# Designing a minibinder against a TerB family tellurite resistance protein

A tryptophan, set in a helix among leucines, arginines and small polar side chains, is the most distinctive residue of this site. The target is a TerB family tellurite resistance protein from a Myxococcales bacterium, and the binder is a helical miniprotein of 92 residues. Every structure and every effect on binding described here comes from computation, not experiment.

Target sequence: MTLDDLEPHERLAFAGLVRTMVRADGVLTAAESAALSTLAREVGSLRFWRCMTEAQQALPDMEDLSDAARNVSRPPVQQWIYEVLVGMAAADGNMGEAEGRLLDWLRALWGL

Starting binder: MSEEEEEEEEEYEEKLEEIAQEIYSLIFEVLEAGDSEKANELVEVFEEYEEEGDDVEDLLREVTKIVKGFKNNENIQKSVKALKKVLDKYQQ

Predicted structure:
């Protein structure tokens, strides 16, 4: 699945969740930086970063992020986004409490 | 394609991946500082570098111009230093 397979509102939620995951522990580690780079190149780097800037502008807080995530209604998209986030959180072999809470929240939201 | 050409392509791809990792980290830090316009400028500068194959000195010069207003941001300065270290590796 690529960014082209997502609808605009799904791309917005995806980018917002990625941004929040990377920020979850407050520090951008080398492992997180590498995972972010790999993701960006896999899905199309220019488009990925455009989505990231749009999400930063449109989803400034968790209430906005929560609303965006709720609007992702297609189960294959939900599953794919969740799996990407799990892969990012596991990149350095250490999942922080904040990353775990984000994933737990998202799993409950989408019934995964 | 010859073995030499395959090795050169692999080395070029490794160079781009290493640079991309650092410039994407910088883009992220500029975005987190709230300046999506400067973050987008960095994206465009790196895309042009990838397409045109400019000197790493040109890339560093353009990046430095874009981020000069962030001298008091520790995360951005740390990311700029990391990017400079990678680019210095390839200037020779």

Substitutions are always in the binder. Each mutant is built on, and compared with, the baseline, meaning the best design so far.

## E17D/S25P/F28P

Binder Glu17, Ser25 and Phe28 lie in the first helix and have no assignable partners, because the starting design has no reliable placement on the target. With these substitutions, predicted binding drops. The mutant is also unplaced, so contacts cannot explain the loss, although prolines within a helix are likely to distort it.

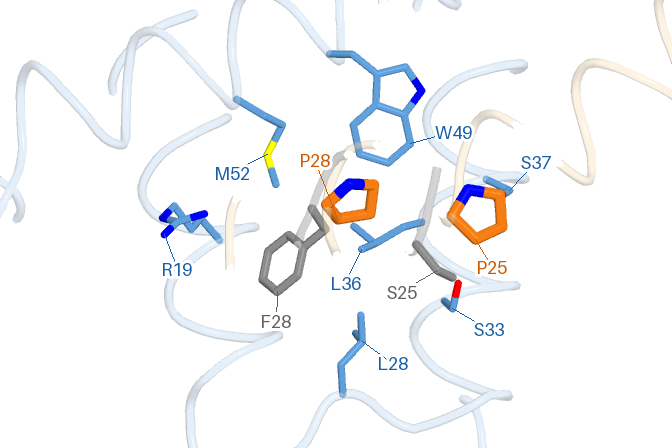
S25P and F28P with target Leu28, Ser33, Leu36 and Trp49; in close-ups, old side chains are gray, new ones orange and target residues blue. Each close-up shows one of several predicted models, with close polar atoms joined by dashes; the text counts only contacts that most of the models share.

## E17K/Q21A/L31F

Binder Glu17, Gln21 and Leu31, all in the first helix, likewise have no known contacts. Reversing a charge, trimming an amide and adding a ring leaves modelled binding about where it was. The placement remains uncertain, so the starting design stays the baseline.

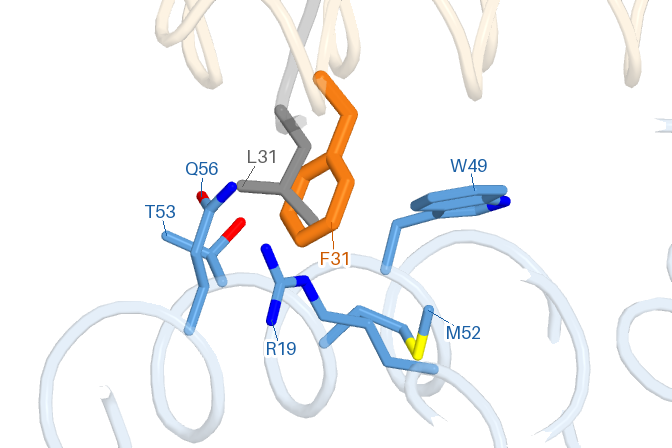
L31F with target Trp49, Met52, Thr53 and Gln56.

## E32W

Binder Glu32, late in the first helix, has no established partner. With tryptophan here, the binder is predicted to hold the target more loosely. Neither version settles into a dependable position, which leaves the cause open.

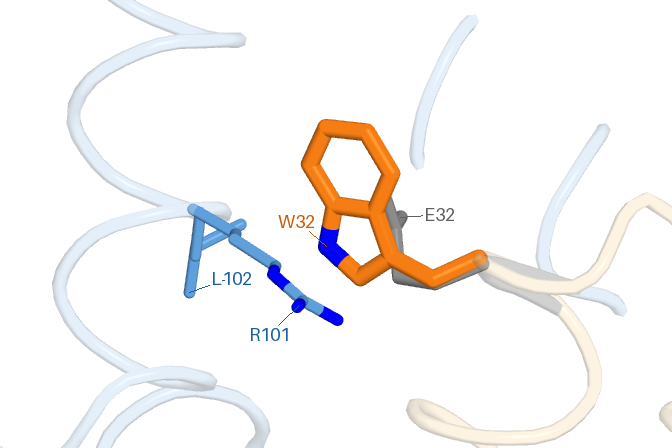
E32W with target Arg101 and Leu102, the old binder overlaid on the new pose.

## S79R

Binder Ser79 sits in the fourth helix, with no defined contact. Modelled with the target, the arginine mutant appears to be a stronger binder, and it becomes the baseline. The complex now has a credible arrangement, yet the new arginine only grazes target Ser33, too little to explain the gain directly.

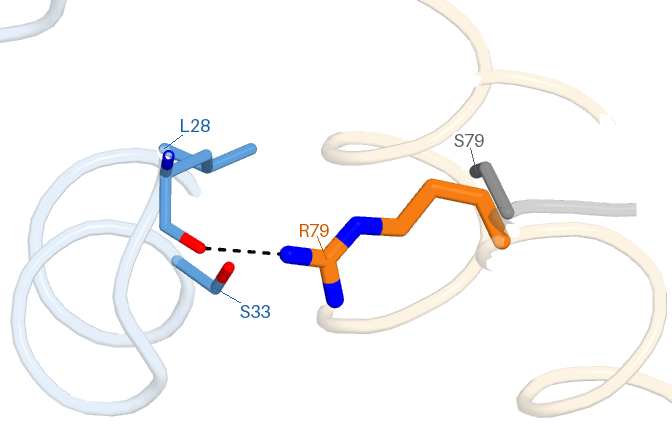
S79R with target Leu28 and Ser33.

## Y24D

Binder Tyr24, in the first helix, rests against target Ser37, Ala40, Arg41 and Trp49 and hydrogen-bonds to target Ser45. Substituting aspartate greatly enhances predicted affinity and is carried forward.

Binder Asp24 lies against target Ser37 and Trp49 and hydrogen-bonds to both, while binder Val43 gains contact with target Ser45. A short carboxylate suits the serine hydroxyl and the indole NH, and removing the ring may let the helices sit closer. The side chain that touches more of the target is not necessarily the better fit.

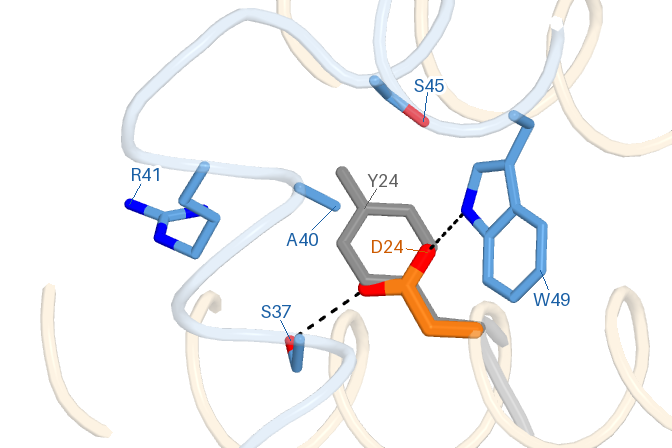
Y24D with target Ser37, Ala40, Arg41, Ser45 and Trp49.

## F28E/E29L/E32I

In the binder's first helix, Phe28 nestles among target Val22, Leu36, Trp49 and Met52, Glu29 brushes target Leu28, and Glu32 forms salt bridges with target Arg19 and Arg23. Predicted binding falls sharply in this mutant, and it loses any reliable placement. Removing a hydrophobic anchor and the salt bridges together is a plausible cause, but their shares cannot be separated here.

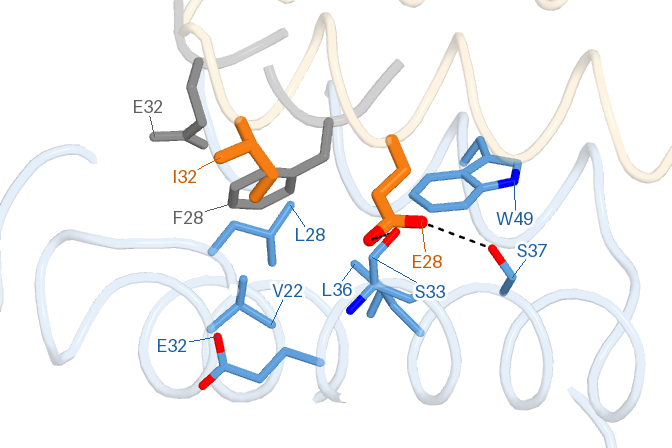
F28E and E32I with target Val22, Leu28, Leu36 and Trp49.

## A39Q

Binder Ala39, in the second helix, makes no lasting contact. Glutamine here pushes computed binding downward, and the baseline stands. The new amide hydrogen-bonds to target Thr53 and the backbone of target Trp49, so the contacts do not explain the loss. Those bonds may not repay the cost of fitting a longer polar side chain into these surroundings.

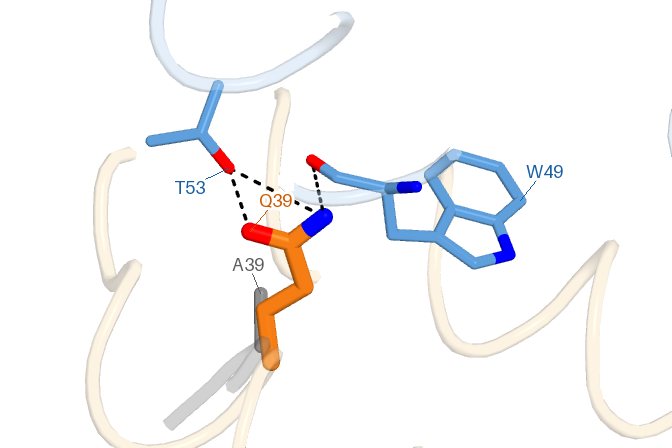
A39Q with target Trp49 and Thr53.

## F28E

This substitution alone replaces binder Phe28, the ring seated among target Val22, Leu36, Trp49 and Met52. The mutant is predicted to bind far more loosely. The glutamate forms a salt bridge with target Arg23 and touches target Leu28, Leu36 and Trp49, but no longer reaches Val22 or Met52. An ion pair at the rim apparently cannot make up for putting a charge in a hydrophobic pocket.

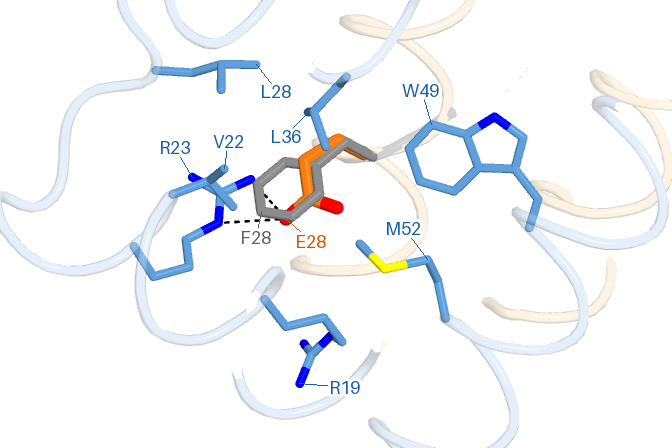
F28E with target Val22, Arg23, Leu28, Leu36, Trp49 and Met52.

## A20I/F28Y/E32I

Binder Ala20 skims target Ser37 and Arg41, binder Phe28 fills the hydrophobic pocket, and binder Glu32 pairs with target Arg19 and Arg23. In the modelled complex, this mutant looks much weaker.

Binder Ile20 meets target Arg41. Binder Tyr28 hydrogen-bonds to the backbone of target Arg23 but loses Met52, and binder Ile32 touches that arginine without any salt bridge. Binder Val43 also leaves target Ser45 and Leu46. Lost charge pairing and a shifted ring could both contribute, though neither is isolated.

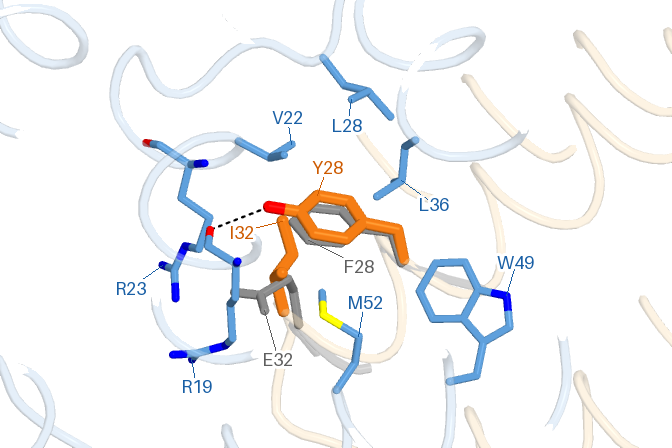
F28Y and E32I with target Arg19, Val22, Arg23, Leu36, Trp49 and Met52.

## L31V/A39Q/N40K

Binder Leu31 lies against target Met52, Thr53 and Gln56. In the binder's second helix, Ala39 has no regular partner and Asn40 just reaches target Thr53. The combination enhances predicted affinity and becomes the baseline.

Binder Val31 contacts target Trp49, Met52 and Gln56, binder Gln39 leans on Trp49 and hydrogen-bonds to Thr53, and binder Lys40 makes no stable contact. Since A39Q alone was unfavorable, the gain needs at least one of its companions. The shorter valine may leave room for the glutamine near target Thr53.

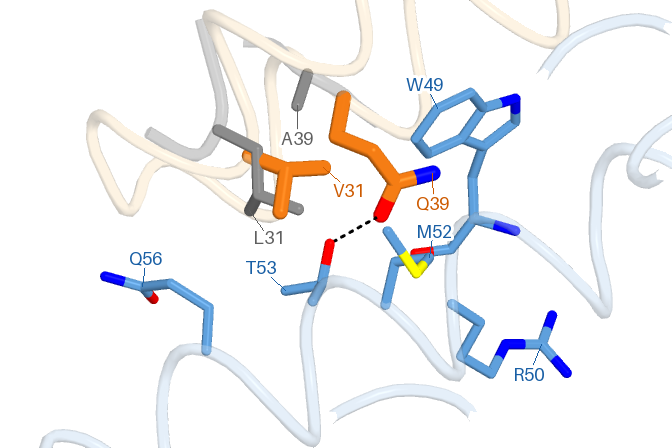
L31V and A39Q with target Trp49, Met52, Thr53 and Gln56.

## Q21N/I27V/E29Y/E47F

Binder Gln21 touches target Ala34 and binder Ile27 rests on target Trp49. Binder Glu29 grazes target Leu28, as binder Glu47 does target Ser45 and Leu46. With all four replaced, modelled binding drops steeply.

Binder Asn21 gains hydrogen bonds to target Ser33 and Ser37, and binder Tyr29 to the backbone of target Leu28. Binder Val27 still meets target Trp49, but binder Phe47 finds no partner, and binder Val31 and Val43 lose target Trp49 and Ser45, respectively. Thinner packing around the tryptophan may outweigh the added bonds.

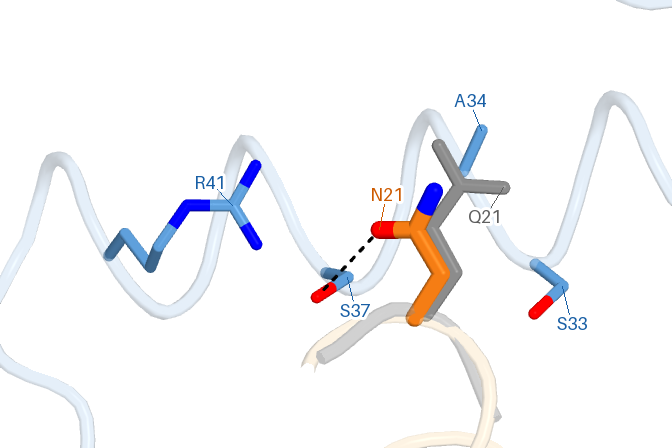
Q21N with target Ser33, Ala34, Ser37 and Arg41.

## A20M/S25L/V43M

Binder Ala20 lightly touches target Ser37 and Arg41, binder Ser25 hydrogen-bonds to target Ser33, and binder Val43 contacts target Ser45, Leu46 and Trp49. These larger side chains move predicted binding neither way, and they are not kept.

Binder Met20 has no lasting contact, binder Leu25 trades the hydrogen bond for nonpolar contact with target Ser33, and binder Met43 reaches target Trp49 and Arg50. Binder Gln39 switches its hydrogen bond from target Thr53 to Gln56. The gains and losses seem to cancel.

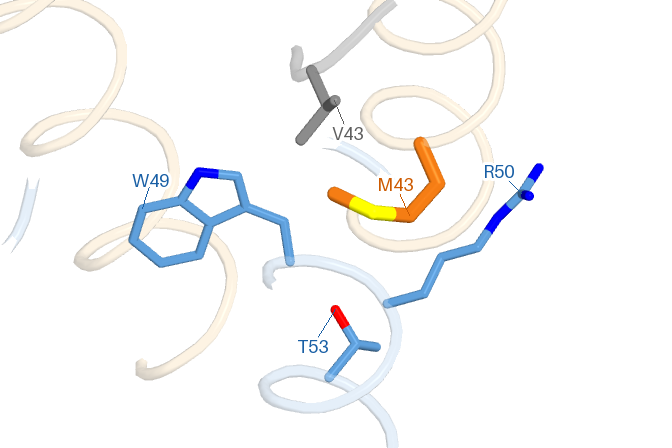
V43M with target Trp49, Arg50 and Thr53, the old binder overlaid on the new pose.

## V31I

Binder Val31 sits against target Trp49, Met52 and Gln56. With isoleucine, the binder is expected to hold the target more loosely, so valine stays. The partners are unchanged and offer no explanation by themselves. The extra carbon may crowd a tight space, which would also fit the earlier gain when valine replaced leucine.

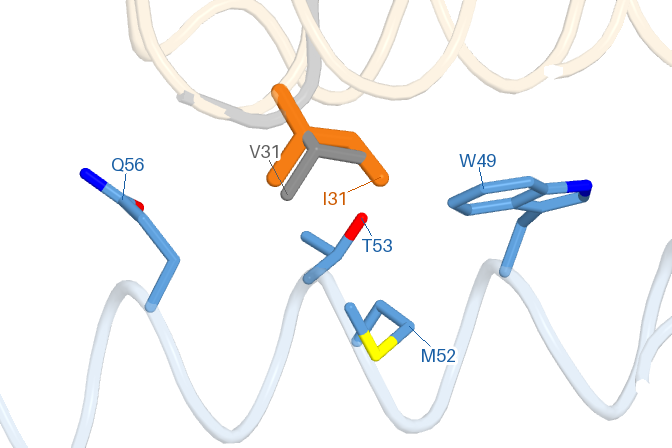
V31I with target Trp49, Met52, Thr53 and Gln56.

## E22Q/V43I/F46L/R79Q

Binder Glu22 and Phe46 have no consistent partners, binder Val43 contacts target Ser45, Leu46 and Trp49, and binder Arg79 grazes target Leu28. This mutant is modelled as a stronger binder and becomes the baseline.

Binder Leu46 now lies against target Leu46 and Trp49, and binder Ile43 moves to target Arg50. Binder Gln39 hydrogen-bonds to target Gln56 and Gln57 instead of Thr53, and both it and binder Val31 leave target Trp49. Binder Gln22 and Gln79 add no contacts. A better-seated second helix is the likely reason, but no single substitution can take the credit.

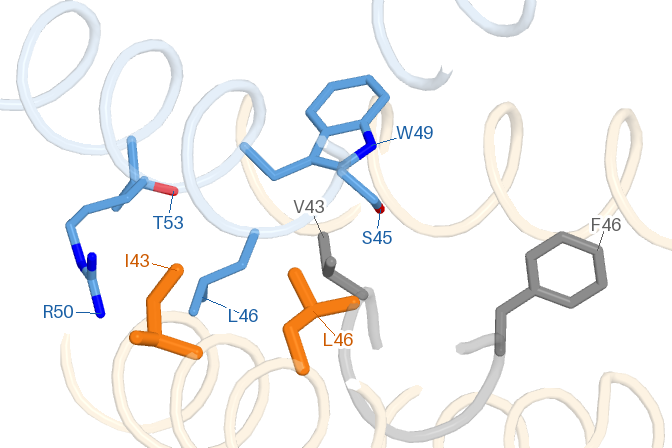
V43I and F46L with target Ser45, Leu46, Trp49, Arg50 and Thr53, the old binder overlaid on the new pose.

## E47A

Binder Glu47, in the second helix, touches target Leu46 and forms a salt bridge with target Arg50. Alanine is neutral for predicted affinity and is not adopted. It keeps the leucine contact and gives up the salt bridge, which is probably worth little at a water-exposed edge.

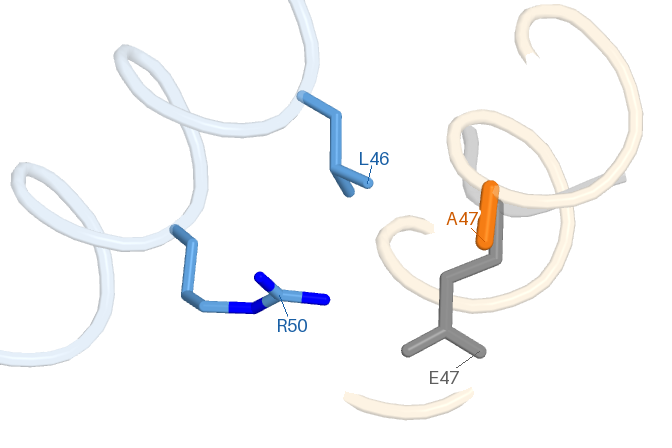
E47A with target Leu46 and Arg50.

## S2N/Q21T/Q91A

Binder Ser2 and Gln91 lie in terminal loops without target contacts. Binder Gln21 hydrogen-bonds to the backbone of target Ala30 and lies along Ser33, Ala34 and Ser37. Computed binding holds steady in this mutant, leaving the baseline in place.

Binder Thr21 retains only the target serines, and the ends stay unengaged. Binder Phe28 loses target Leu28, and the two chains' Leu46 residues separate. These contacts, and the bond to target Ala30, appear dispensable.

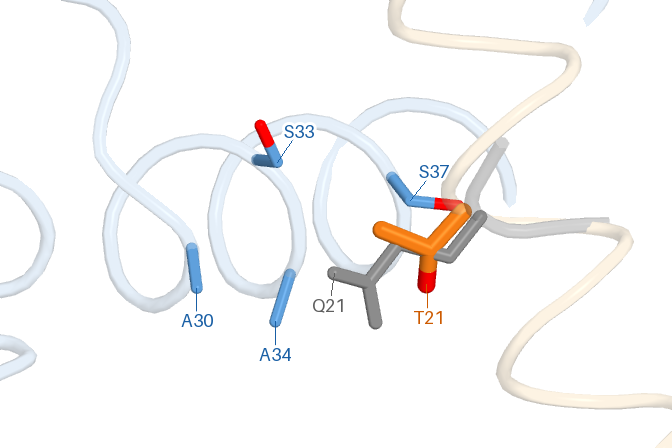
Q21T with target Ala30, Ser33, Ala34 and Ser37.

## E29Q

Binder Glu29 only skims Leu28 in a target loop. Removing its charge leaves predicted binding essentially unmoved, and the substitution is not kept.

Binder Gln29 hydrogen-bonds to the backbone of target Gly26, binder Gly34 and Gln79 gain hydrogen bonds, and binder Val31 regains target Trp49. However, binder Gln21, Glu32 and Leu46 lose contact with target Ala30, Arg19 and Leu46, respectively. This looks like an even exchange.

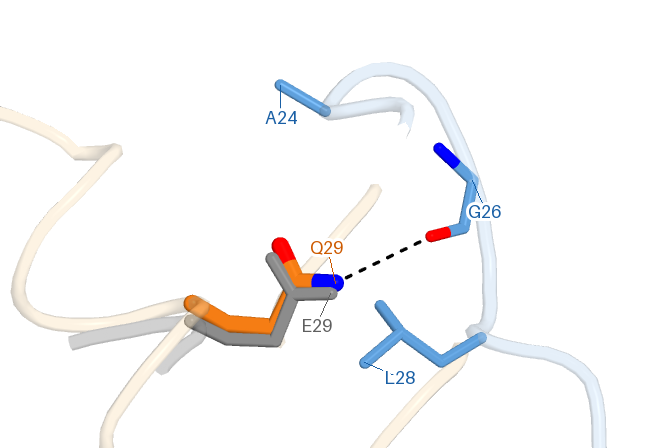
E29Q with target Ala24, Gly26 and Leu28.

## E3F/Q21T/I27S

Binder Glu3 has no target contact, binder Gln21 spans target Ala30, Ser33, Ala34 and Ser37, and binder Ile27 rests on target Trp49. The mutant is predicted to bind much more loosely.

Binder Phe3 touches nothing on the target, binder Thr21 keeps the serines, and binder Ser27 remains beside Trp49. Binder Gln39 shifts toward that tryptophan and loses target Thr53, Gln56 and Gln57. Because Q21T was tolerated on this baseline, I27S is the main suspect, though not isolated: a small hydroxyl is poor cover for an indole ring.

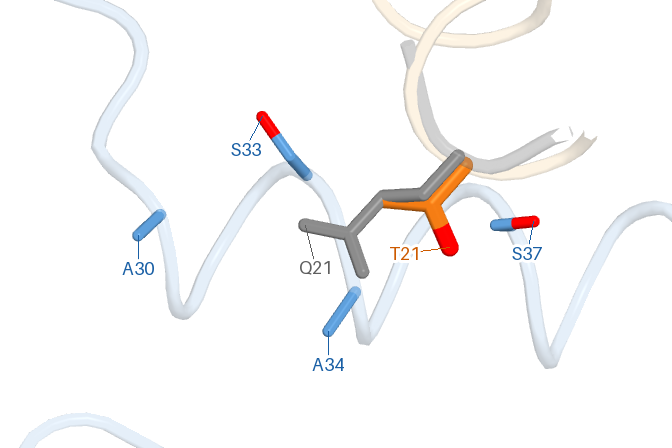
Q21T with target Ala30, Ser33, Ala34 and Ser37.

## Q21S/V31A/I43M/L46V

Binder Gln21 lies along target Ala30 to Ser37, and binder Val31 meets target Met52 and Gln56. Binder Ile43 touches target Arg50, and binder Leu46 contacts target Leu46 and Trp49. In the model, this mutant appears far weaker and has no dependable placement. Shortening side chains on both helices probably removes too much packing at once, but individual effects are unresolved.

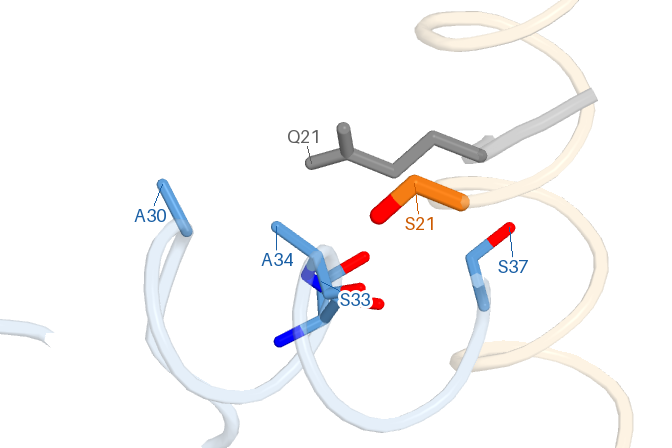
Q21S with target Ala30, Ser33, Ala34 and Ser37, the mutant overlaid on the earlier design's pose.

## The resulting design

The best design is the baseline set by E22Q/V43I/F46L/R79Q. Relative to the start it carries E22Q/Y24D/L31V/A39Q/N40K/V43I/F46L/S79Q, is predicted to bind far better, and has a confidently modelled interface.

Final binder: MSEEEEEEEEEYEEKLEEIAQQIDSLIFEVVEAGDSEKQKELIEVLEEYEEEGDDVEDLLREVTKIVKGFKNNENIQKQVKALKKVLDKYQQ

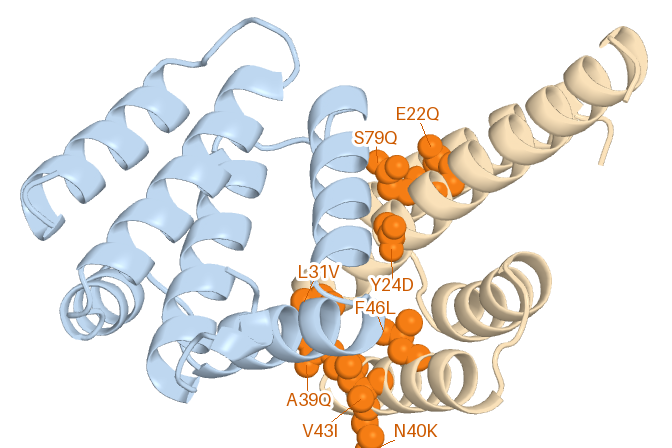
The whole final complex, with the target pale blue, the binder pale orange and side chains that differ from the start as orange spheres.

## What this target wants

The predictions favor a binder that surrounds target Trp49 with both polar and nonpolar partners. The clearest preferences are aspartate at binder position 24, hydrogen-bonding to target Ser37 and Trp49, and phenylalanine at 28, filling the pocket of target Val22, Leu28, Leu36, Trp49 and Met52. Position 31 does best with a compact valine. Isoleucine at 27 and glutamate at 32, the latter paired with target Arg19 and Arg23, are worth keeping, although the evidence from placed complexes comes from combined substitutions.

On the binder's second helix, the models favor aliphatic side chains at 43 and 46, facing target Leu46, Trp49 and Arg50. Glutamine at 39 reaches target Gln56 and Gln57, but has appeared in a gain only alongside Val31 and Lys40. Binder positions 21, 25, 29 and 47 look more forgiving.

The predictions argue against a bulky ring at binder position 24, a negative charge at 28, extra bulk at 31, smaller side chains at 27, and prolines in the first helix. They also discourage trading central packing for extra hydrogen bonds or salt bridges at the rim.